Q: What is the target, and where is its site?

A: It is a pterin-binding domain-containing protein from Halogranum, possibly just one domain of it. The site spans two helical stretches and the loop between them.

Q: Here is the target sequence: MVDSDVQTLLSELAAQLDATASRPMRPEVTHWVAEADAIAGDVADADLPNDVVAERVGHVRDLLSNVDETGDEEADDHVAAAETLADEVLARLDDE

The binder is a nanobody, numbered sequentially rather than by an antibody scheme, and it starts as: QVQLVESGGGLVQPGGSLRLSCAASGFTLEDFWLTWVRQAPGKGPEWIAEIFRDRIFLRDDSTKGRFTISRDNAKNTLYLQMTSLKPEDTALYYCTALERRGLGGSGWSFYRGPGTQVTVSS

Predicted starting complex, target first:
């Protein structure tokens, strides 16, 4: 089960992707962002083991890698923030 | 209960044609962004086409001119017409449906079918 710091990052990740729903994005990238948002929301709402969270957040990052730019500056900022948050979650779960 | 179920896949020779169907239940397709995506073994998913209301967007490379997306609102069904099929079109084809939740940007509703296999081989 992930600790409260990771849970906070997961909530922030989901919130960034949720915010893209109010933005005018190019149709060819919209489904990647929407699927990433669905996964992030499911992970943020559940109490999951570290390895499950790592797998799901890795999938979020893979989906977002299909998005060069959305065509909307605010949506681009949200996607960039989501990528940063996903990397931070994965770095923390990798644990050193 | 929301479901998307694809059909129409199968084994076809190069140069052949197939029409894939994606039947929706539990929601009305007319109001959603509808997409066809394919995924070949060992590769990432590949967006093909999208229809939203009366607007169509097609991938502008190897599928251009060969694939056509359409929707029948009376049957609540999305279609992908494929012609001049090639071995590189071999993949699992699935449909997705998505909508924005309410004003205020509370995220996306996203639905995906299990897919139908298309195999192009002589």
């Amino acid at each position: 089960m992930v600790d409260s710091d990771v849970q906070t990052l997961l909530s922030e990740l989901a919130a960034q992707l949720d915010a893209t729903a109010s933005r005018p994005m190019r149709p060819e990238v919209t489904h990647w962002v929407a699927e990433a948002d669905a996964i992030a929301g499911d992970v943020a709402d559940a109490d999951l083991p570290n390895d499950v969270v790592a797998e799901r957040v890795g999938h979020v990052r893979d989906l977002l890698s299909n998005v060069d730019e959305t065509g909307d500056e605010e949506a681009d900022d949200h996607v960039a923030a989501a990528e940063t948050l996903a990397d931070e979650v994965l770095a923390r779960l990798d644990d050193e | 209960q929301v479901q998307l179920v694809e059909s129409g896949g199968g084994l076809v020779q190069p140069g052949g044609s197939l029409r894939l169907s994606c039947a929706a239940s539990g929601f009305t397709l007319e109001d959603f962004w509808l997409t066809w995506v394919r995924q070949a073994p060992g590769k990432g998913p590949e967006w093909i086409a999208e229809i939203f209301r009366d607007r169509i967007f097609l991938r502008d490379d190897s599928t251009k001119g060969r694939f056509t997306i359409s929707r029948d609102n009376a049957k609540n069904t999305l279609y992908l017409q494929m012609t001049s099929l090639k071995p590189e079109d071999t993949a699992l084809y699935y449909c997705t449906a998505l909508e924005r939740r309410g004003l205020g940007g509370s995220g996306w509703s996203f639905y995906r079918g299990p897919g139908t296999q298309v195999t192009v081989s002589s």

How do they meet?

A: All structures and effects on binding here come from a prediction model, not from laboratory tests. The binder's CDR3 lies across the site, using L98, R100, W108 and F110. Its CDR1, CDR2 and framework meet target P27, E28, H31, W32 and E35. This design is the first incumbent, the best so far against which a variant is compared.

Q: Say we engineer W108S and F110Y into the binder. Gain, loss, or no real change in binding?

A: A predicted loss. Binder W108 hydrogen-bonds to target T20 and lies against both helices, while F110 rests on target A34 and E35. The variant has no reliable pose. Removing the large indole is a plausible cause, but this pair cannot separate the mutations.

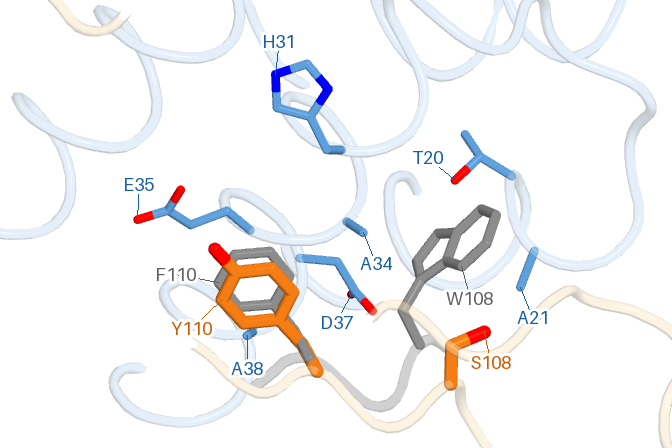
Binder mutations W108S and F110Y on the earlier pose, with old side chains gray, new ones orange, and target residues including T20, A34 and E35 blue. In every panel, a dashed line is a polar contact in that particular model; the text goes by what most predictions agree on, which may be fewer bonds.

Q: Does the G107R variant retain, exceed, or fall short of the incumbent's binding?

A: It is predicted to fall short. Binder G107 only grazes target D18, A21 and D37, and with arginine the binder cannot be placed confidently. Despite the acidic neighbours, there may be no room for a long side chain, or the loop may need glycine's flexibility.

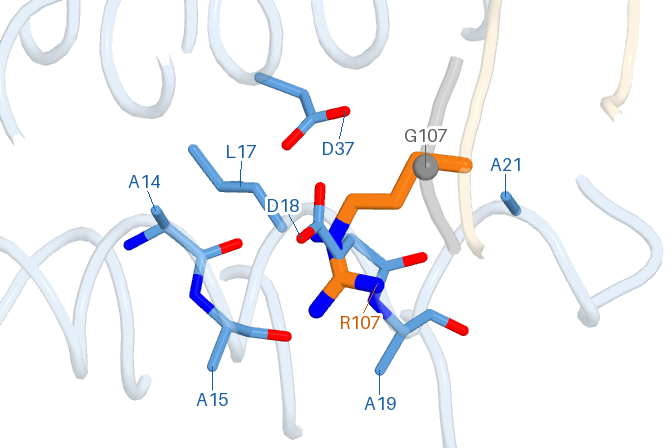
G107R laid onto the earlier pose, near target D18, A21 and D37.

Q: Does R100S with F110Y favour binding or disfavour it?

A: Disfavours it, in the model. Binder R100 hydrogen-bonds to the backbone of target A21 and R23, which serine is probably too short to reach. No dependable pose emerges, and the added hydroxyl near target E35 may share the blame.

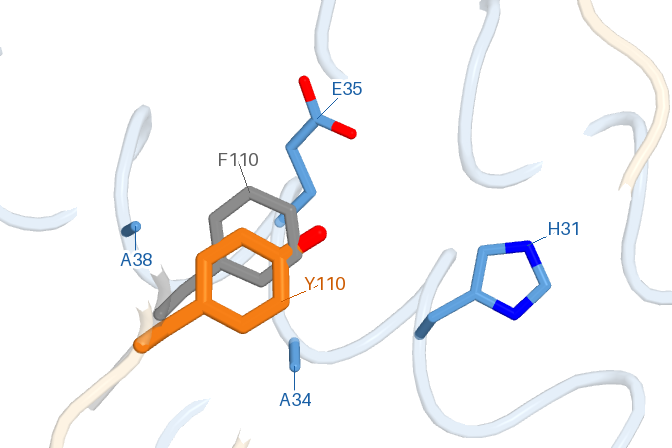
F110Y laid onto the earlier pose, with target H31, A34, E35 and A38.

Q: Suppose we introduce F57I and L98I. Gain, loss, or no real change?

A: No real change is predicted, so the incumbent stays. In CDR2, I57 covers target P27 as phenylalanine does, and in CDR3, I98 keeps leucine's contacts with target H31 and A34. Both spots seem to tolerate another hydrophobic side chain.

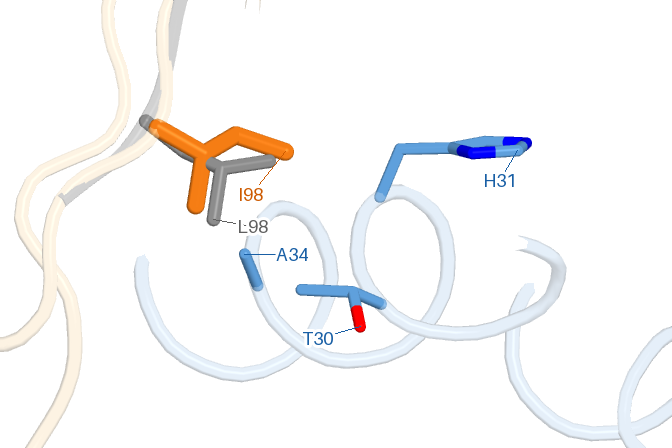
L98I beside target T30, H31 and A34.

Q: Would F110Q retain, exceed, or fall short of the incumbent's binding?

A: It is expected to fall short. The binder gives up the phenyl ring lying on target A34 and E35, and its placement becomes uncertain. Flexible, polar glutamine presumably covers that helix surface less well than a flat, nonpolar ring.

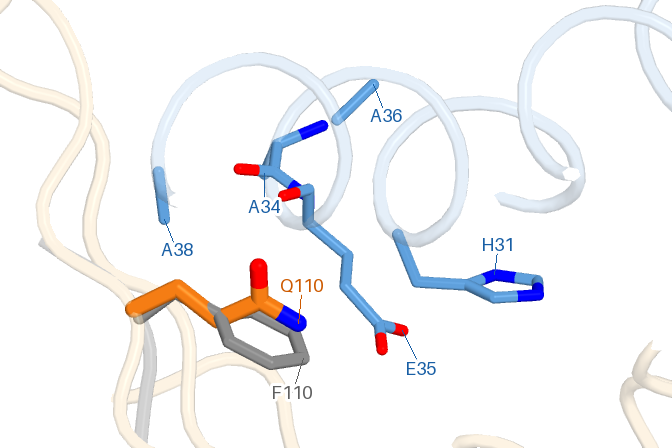
F110Q with target H31, A34, E35 and A38.

Q: Does R100L favour binding or disfavour it?

A: The prediction is that it disfavours it. Leucine's side chain cannot donate arginine's hydrogen bonds to the backbone of target A21 and R23, and no trustworthy pose remains. This suggests that the end of the target helix calls for a donor, and that hydrophobic bulk is no substitute.

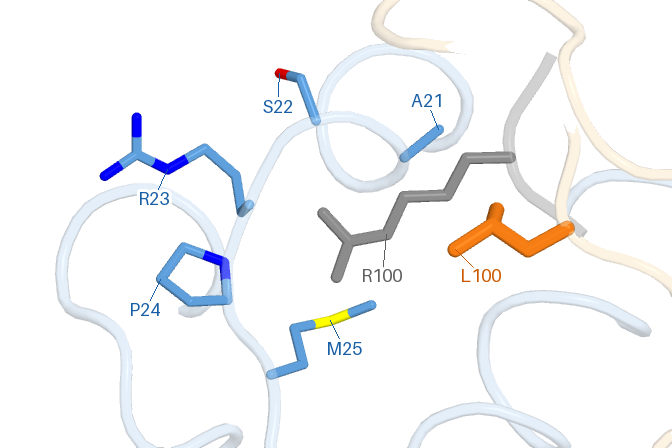
R100L near target A21, S22, R23, P24 and M25.

Q: Say we put in L98R and W108A. Gain, loss, or no real change?

A: A computed loss. A charged side chain replaces the leucine against target H31 and A34, while a methyl group replaces the tryptophan side chain spanning the helices. Either could hurt, and the pose is too uncertain to show new contacts.

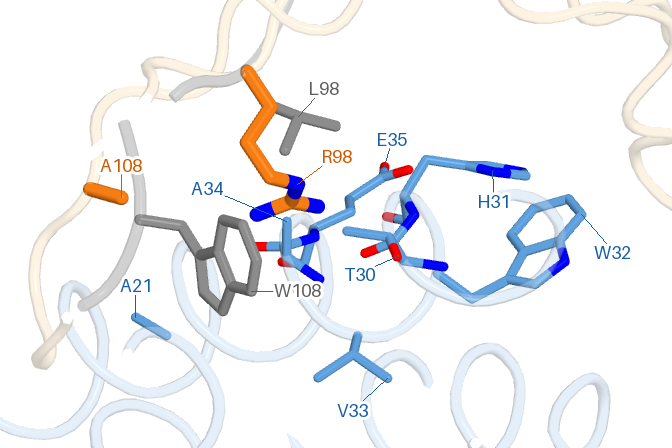
L98R and W108A laid onto the earlier pose, with target A21, T30, H31 and A34.

Q: Determine whether W33S with L98V retains, exceeds, or falls short of the incumbent's binding.

A: It exceeds it by a wide predicted margin, and both mutations carry forward. Binder position 33, in CDR1, has no steady target contact as either residue. V98 keeps target A34 but gives up H31. The gains appear elsewhere: binder V37 now rests against target H31, binder T96 hydrogen-bonds to that histidine, and binder W47 reaches target W32. Smaller side chains may let the helix settle closer to the framework, though neither mutation can be credited alone.

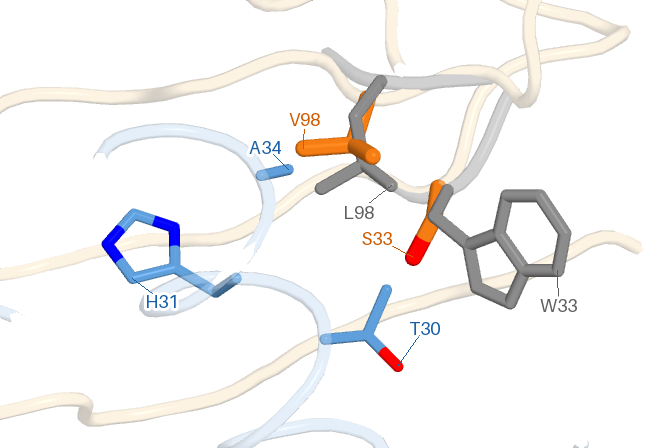
W33S and L98V, with target T30, H31 and A34.

Q: Does S106Y favour binding or disfavour it?

A: Favours it, according to the model, and it joins W33S and L98V in the incumbent. Serine only brushes target D18 and A21, whereas tyrosine lies against target D18 and A19. Its broad ring probably covers helix surface that serine cannot reach.

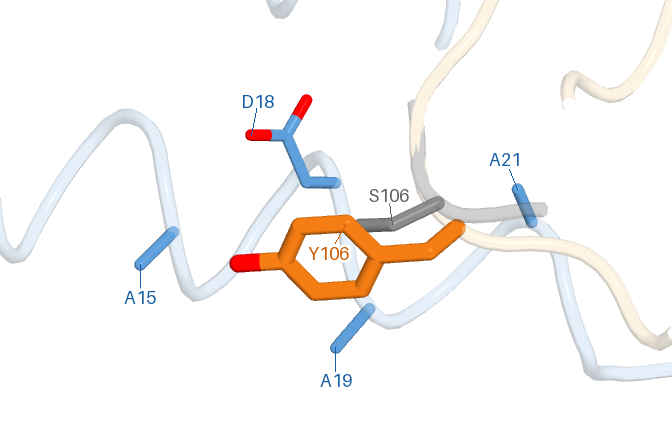
S106Y beside target A15, D18, A19 and A21.

Q: Say we engineer in G107N and F110I. Gain, loss, or no real change?

A: A large predicted loss. In this incumbent, G107 makes a backbone-to-backbone hydrogen bond with target D18, and F110 touches target H31, A34, E35 and A38. The variant has no convincing pose. Asparagine may strain the loop, and branched isoleucine may fit the ring's space poorly.

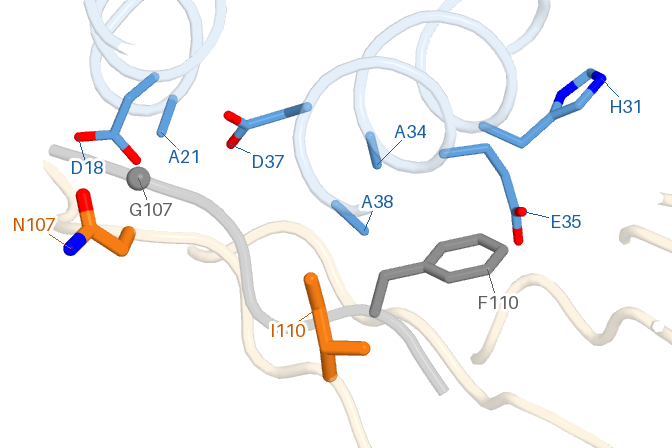
G107N and F110I, with target D18, H31, A34, E35 and A38.

Q: With R100P and W108S, does binding match, exceed, or fall short of the incumbent's?

A: It falls far short in the prediction. Proline cannot supply arginine's bonds to the target backbone and may distort CDR3. Serine replaces an indole that now hydrogen-bonds to both target T20 and the backbone of target L17. The model cannot settle on a placement, and each mutation's share is unknown.

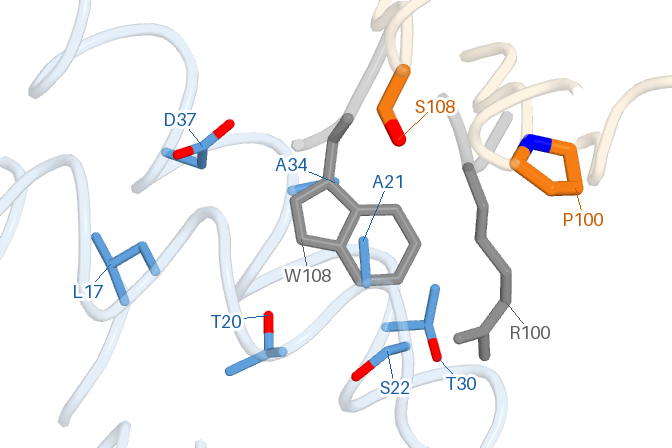
R100P and W108S laid onto the earlier pose, with target L17, T20, A21 and D37.

Q: Does F110Y alone favour binding or disfavour it?

A: It strongly disfavours predicted binding. Tyrosine keeps target A34, E35 and A38 and even adds a hydrogen bond to E35. However, it loses target H31, and so do binder V37 and T96. Accommodating the hydroxyl seems to shift the binder away from that histidine, so a new hydrogen bond can cost more than it brings.

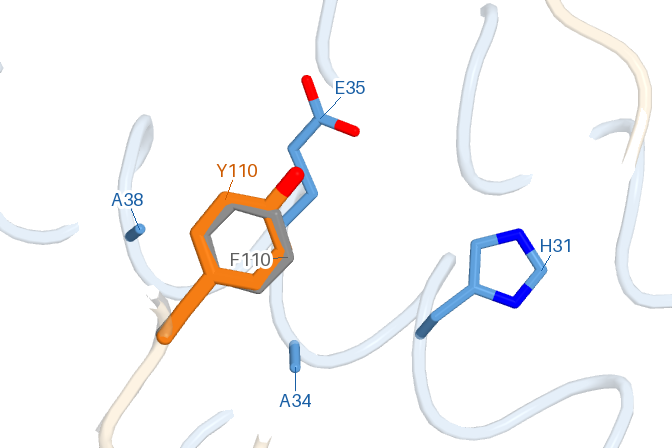
F110Y beside target H31, A34, E35 and A38.

Q: Suppose we make W108S by itself. Gain, loss, or no real change?

A: A large loss, as modelled. Besides making hydrogen bonds, tryptophan nestles among target T20, A21, M25, T30, A34 and D37. Serine holds no steady contact, and the binder takes a different pose. This points to the indole as an anchor between the helices.

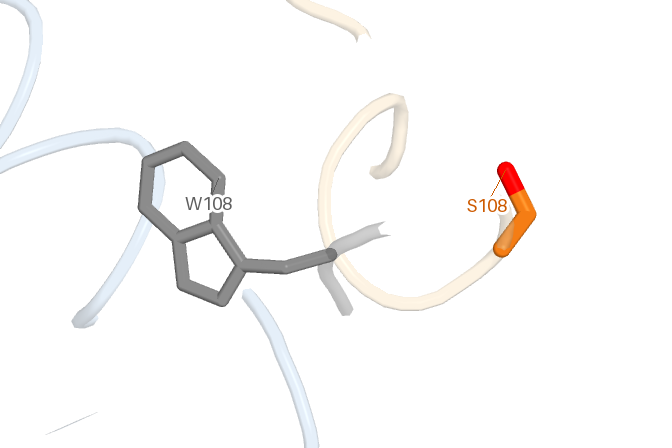
W108S, with the earlier binder laid onto the variant's pose.

Q: Does the variant with Y106P and G107D retain, exceed, or fall short of the incumbent's binding?

A: Its computed binding falls far short. The tyrosine's contacts with target D18 and A19 vanish, as does the glycine's backbone bond to D18. The pose changes, and neither new residue engages the target steadily. Proline could bend the loop, and aspartate could be repelled by target D18 and D37.

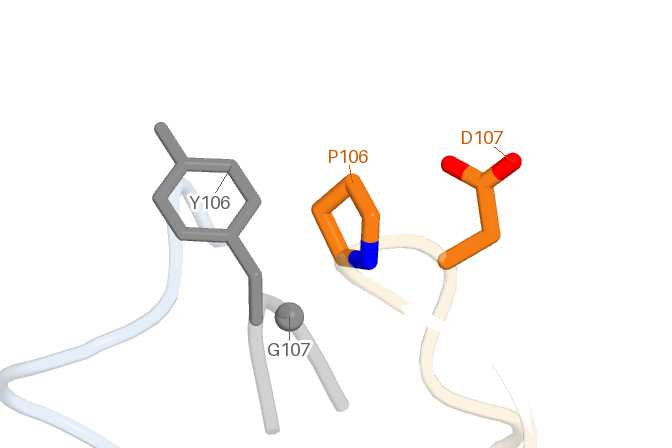
Y106P and G107D, with the earlier binder laid onto the variant's pose.

Q: Do F57M and R100V together favour binding or disfavour it?

A: They are predicted to disfavour it heavily. Without a reliable pose, it is unclear whether methionine replaces phenylalanine on target P27. Valine cannot make arginine's bonds to target A21 and R23, so by analogy with R100L it is the likelier cause, though it is not isolated here.

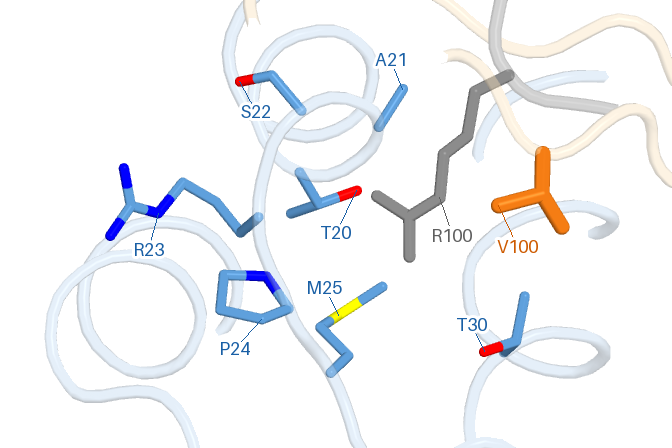
R100V near target A21, S22, R23 and M25.

Q: Say we combine Y106P and F110Y. Gain, loss, or no real change?

A: A large loss is expected. The ring on target D18 and A19 is removed, a hydroxyl is added to the ring by target H31, and the binder's position becomes uncertain. F110Y is very costly alone, so this says little about proline.

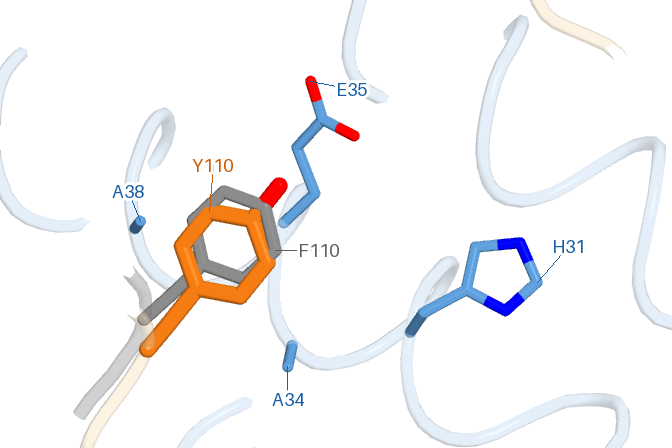
F110Y with target H31, A34, E35 and A38.

Q: Determine whether W108I retains, exceeds, or falls short of the incumbent's binding.

A: It falls far short, by prediction. Isoleucine leaves tryptophan's site around target T20 and M25 and meets target D42 and A46 in a different pose. Hydrophobicity alone appears insufficient without the indole's breadth and hydrogen-bond donor.

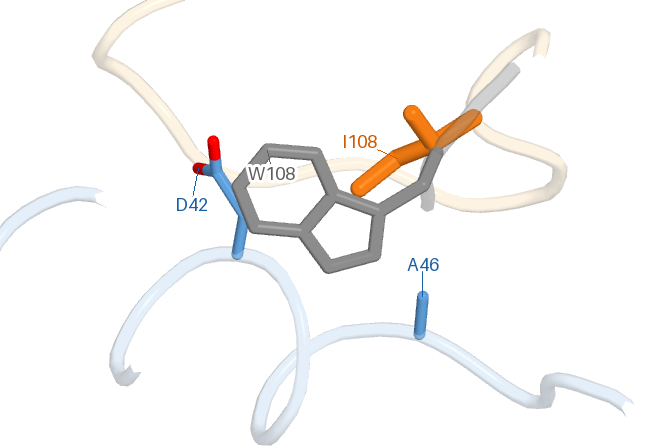
W108I with target D42 and A46, the earlier binder laid onto the variant's pose.

Q: Which design ranks best overall?

A: The one carrying W33S, L98V and S106Y. Its predicted binding is far better than the starting design's, and its interface is modelled with moderate confidence.

Its sequence is: QVQLVESGGGLVQPGGSLRLSCAASGFTLEDFSLTWVRQAPGKGPEWIAEIFRDRIFLRDDSTKGRFTISRDNAKNTLYLQMTSLKPEDTALYYCTAVERRGLGGYGWSFYRGPGTQVTVSS

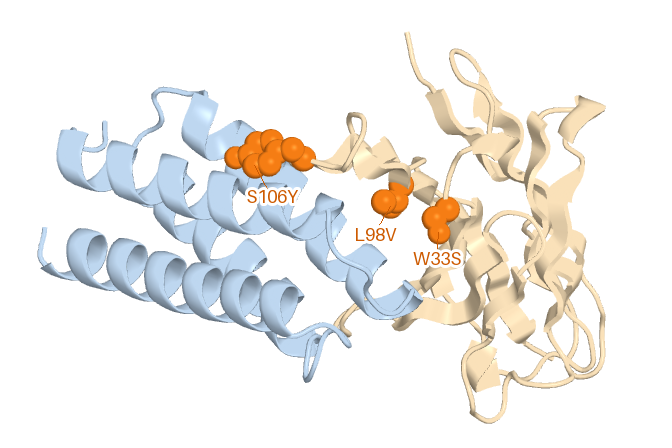
The whole final complex, with the target pale blue, the binder pale orange, and the side chains at W33S, L98V and S106Y as orange spheres.

Q: What does this target want from a binder?

A: The predictions favour an interface carried by CDR3: tryptophan at 108 between the helices, arginine at 100 donating to the backbone of target A21 and R23, and phenylalanine at 110 against target H31, A34, E35 and A38. They also favour glycine at binder 107, close to target D18, and tyrosine at binder 106, covering target D18 and A19.

Around that core, they favour the smaller pair of binder S33 and V98, with which binder V37 and T96 reach target H31. Binder 57 seems more tolerant, accepting either phenylalanine or isoleucine on target P27, while binder R112 keeps a salt bridge with target E35.

They argue against shrinking binder 108, removing the long donor at 100, replacing glycine at 107, or adding polarity at 110, even a hydroxyl that makes a hydrogen bond of its own.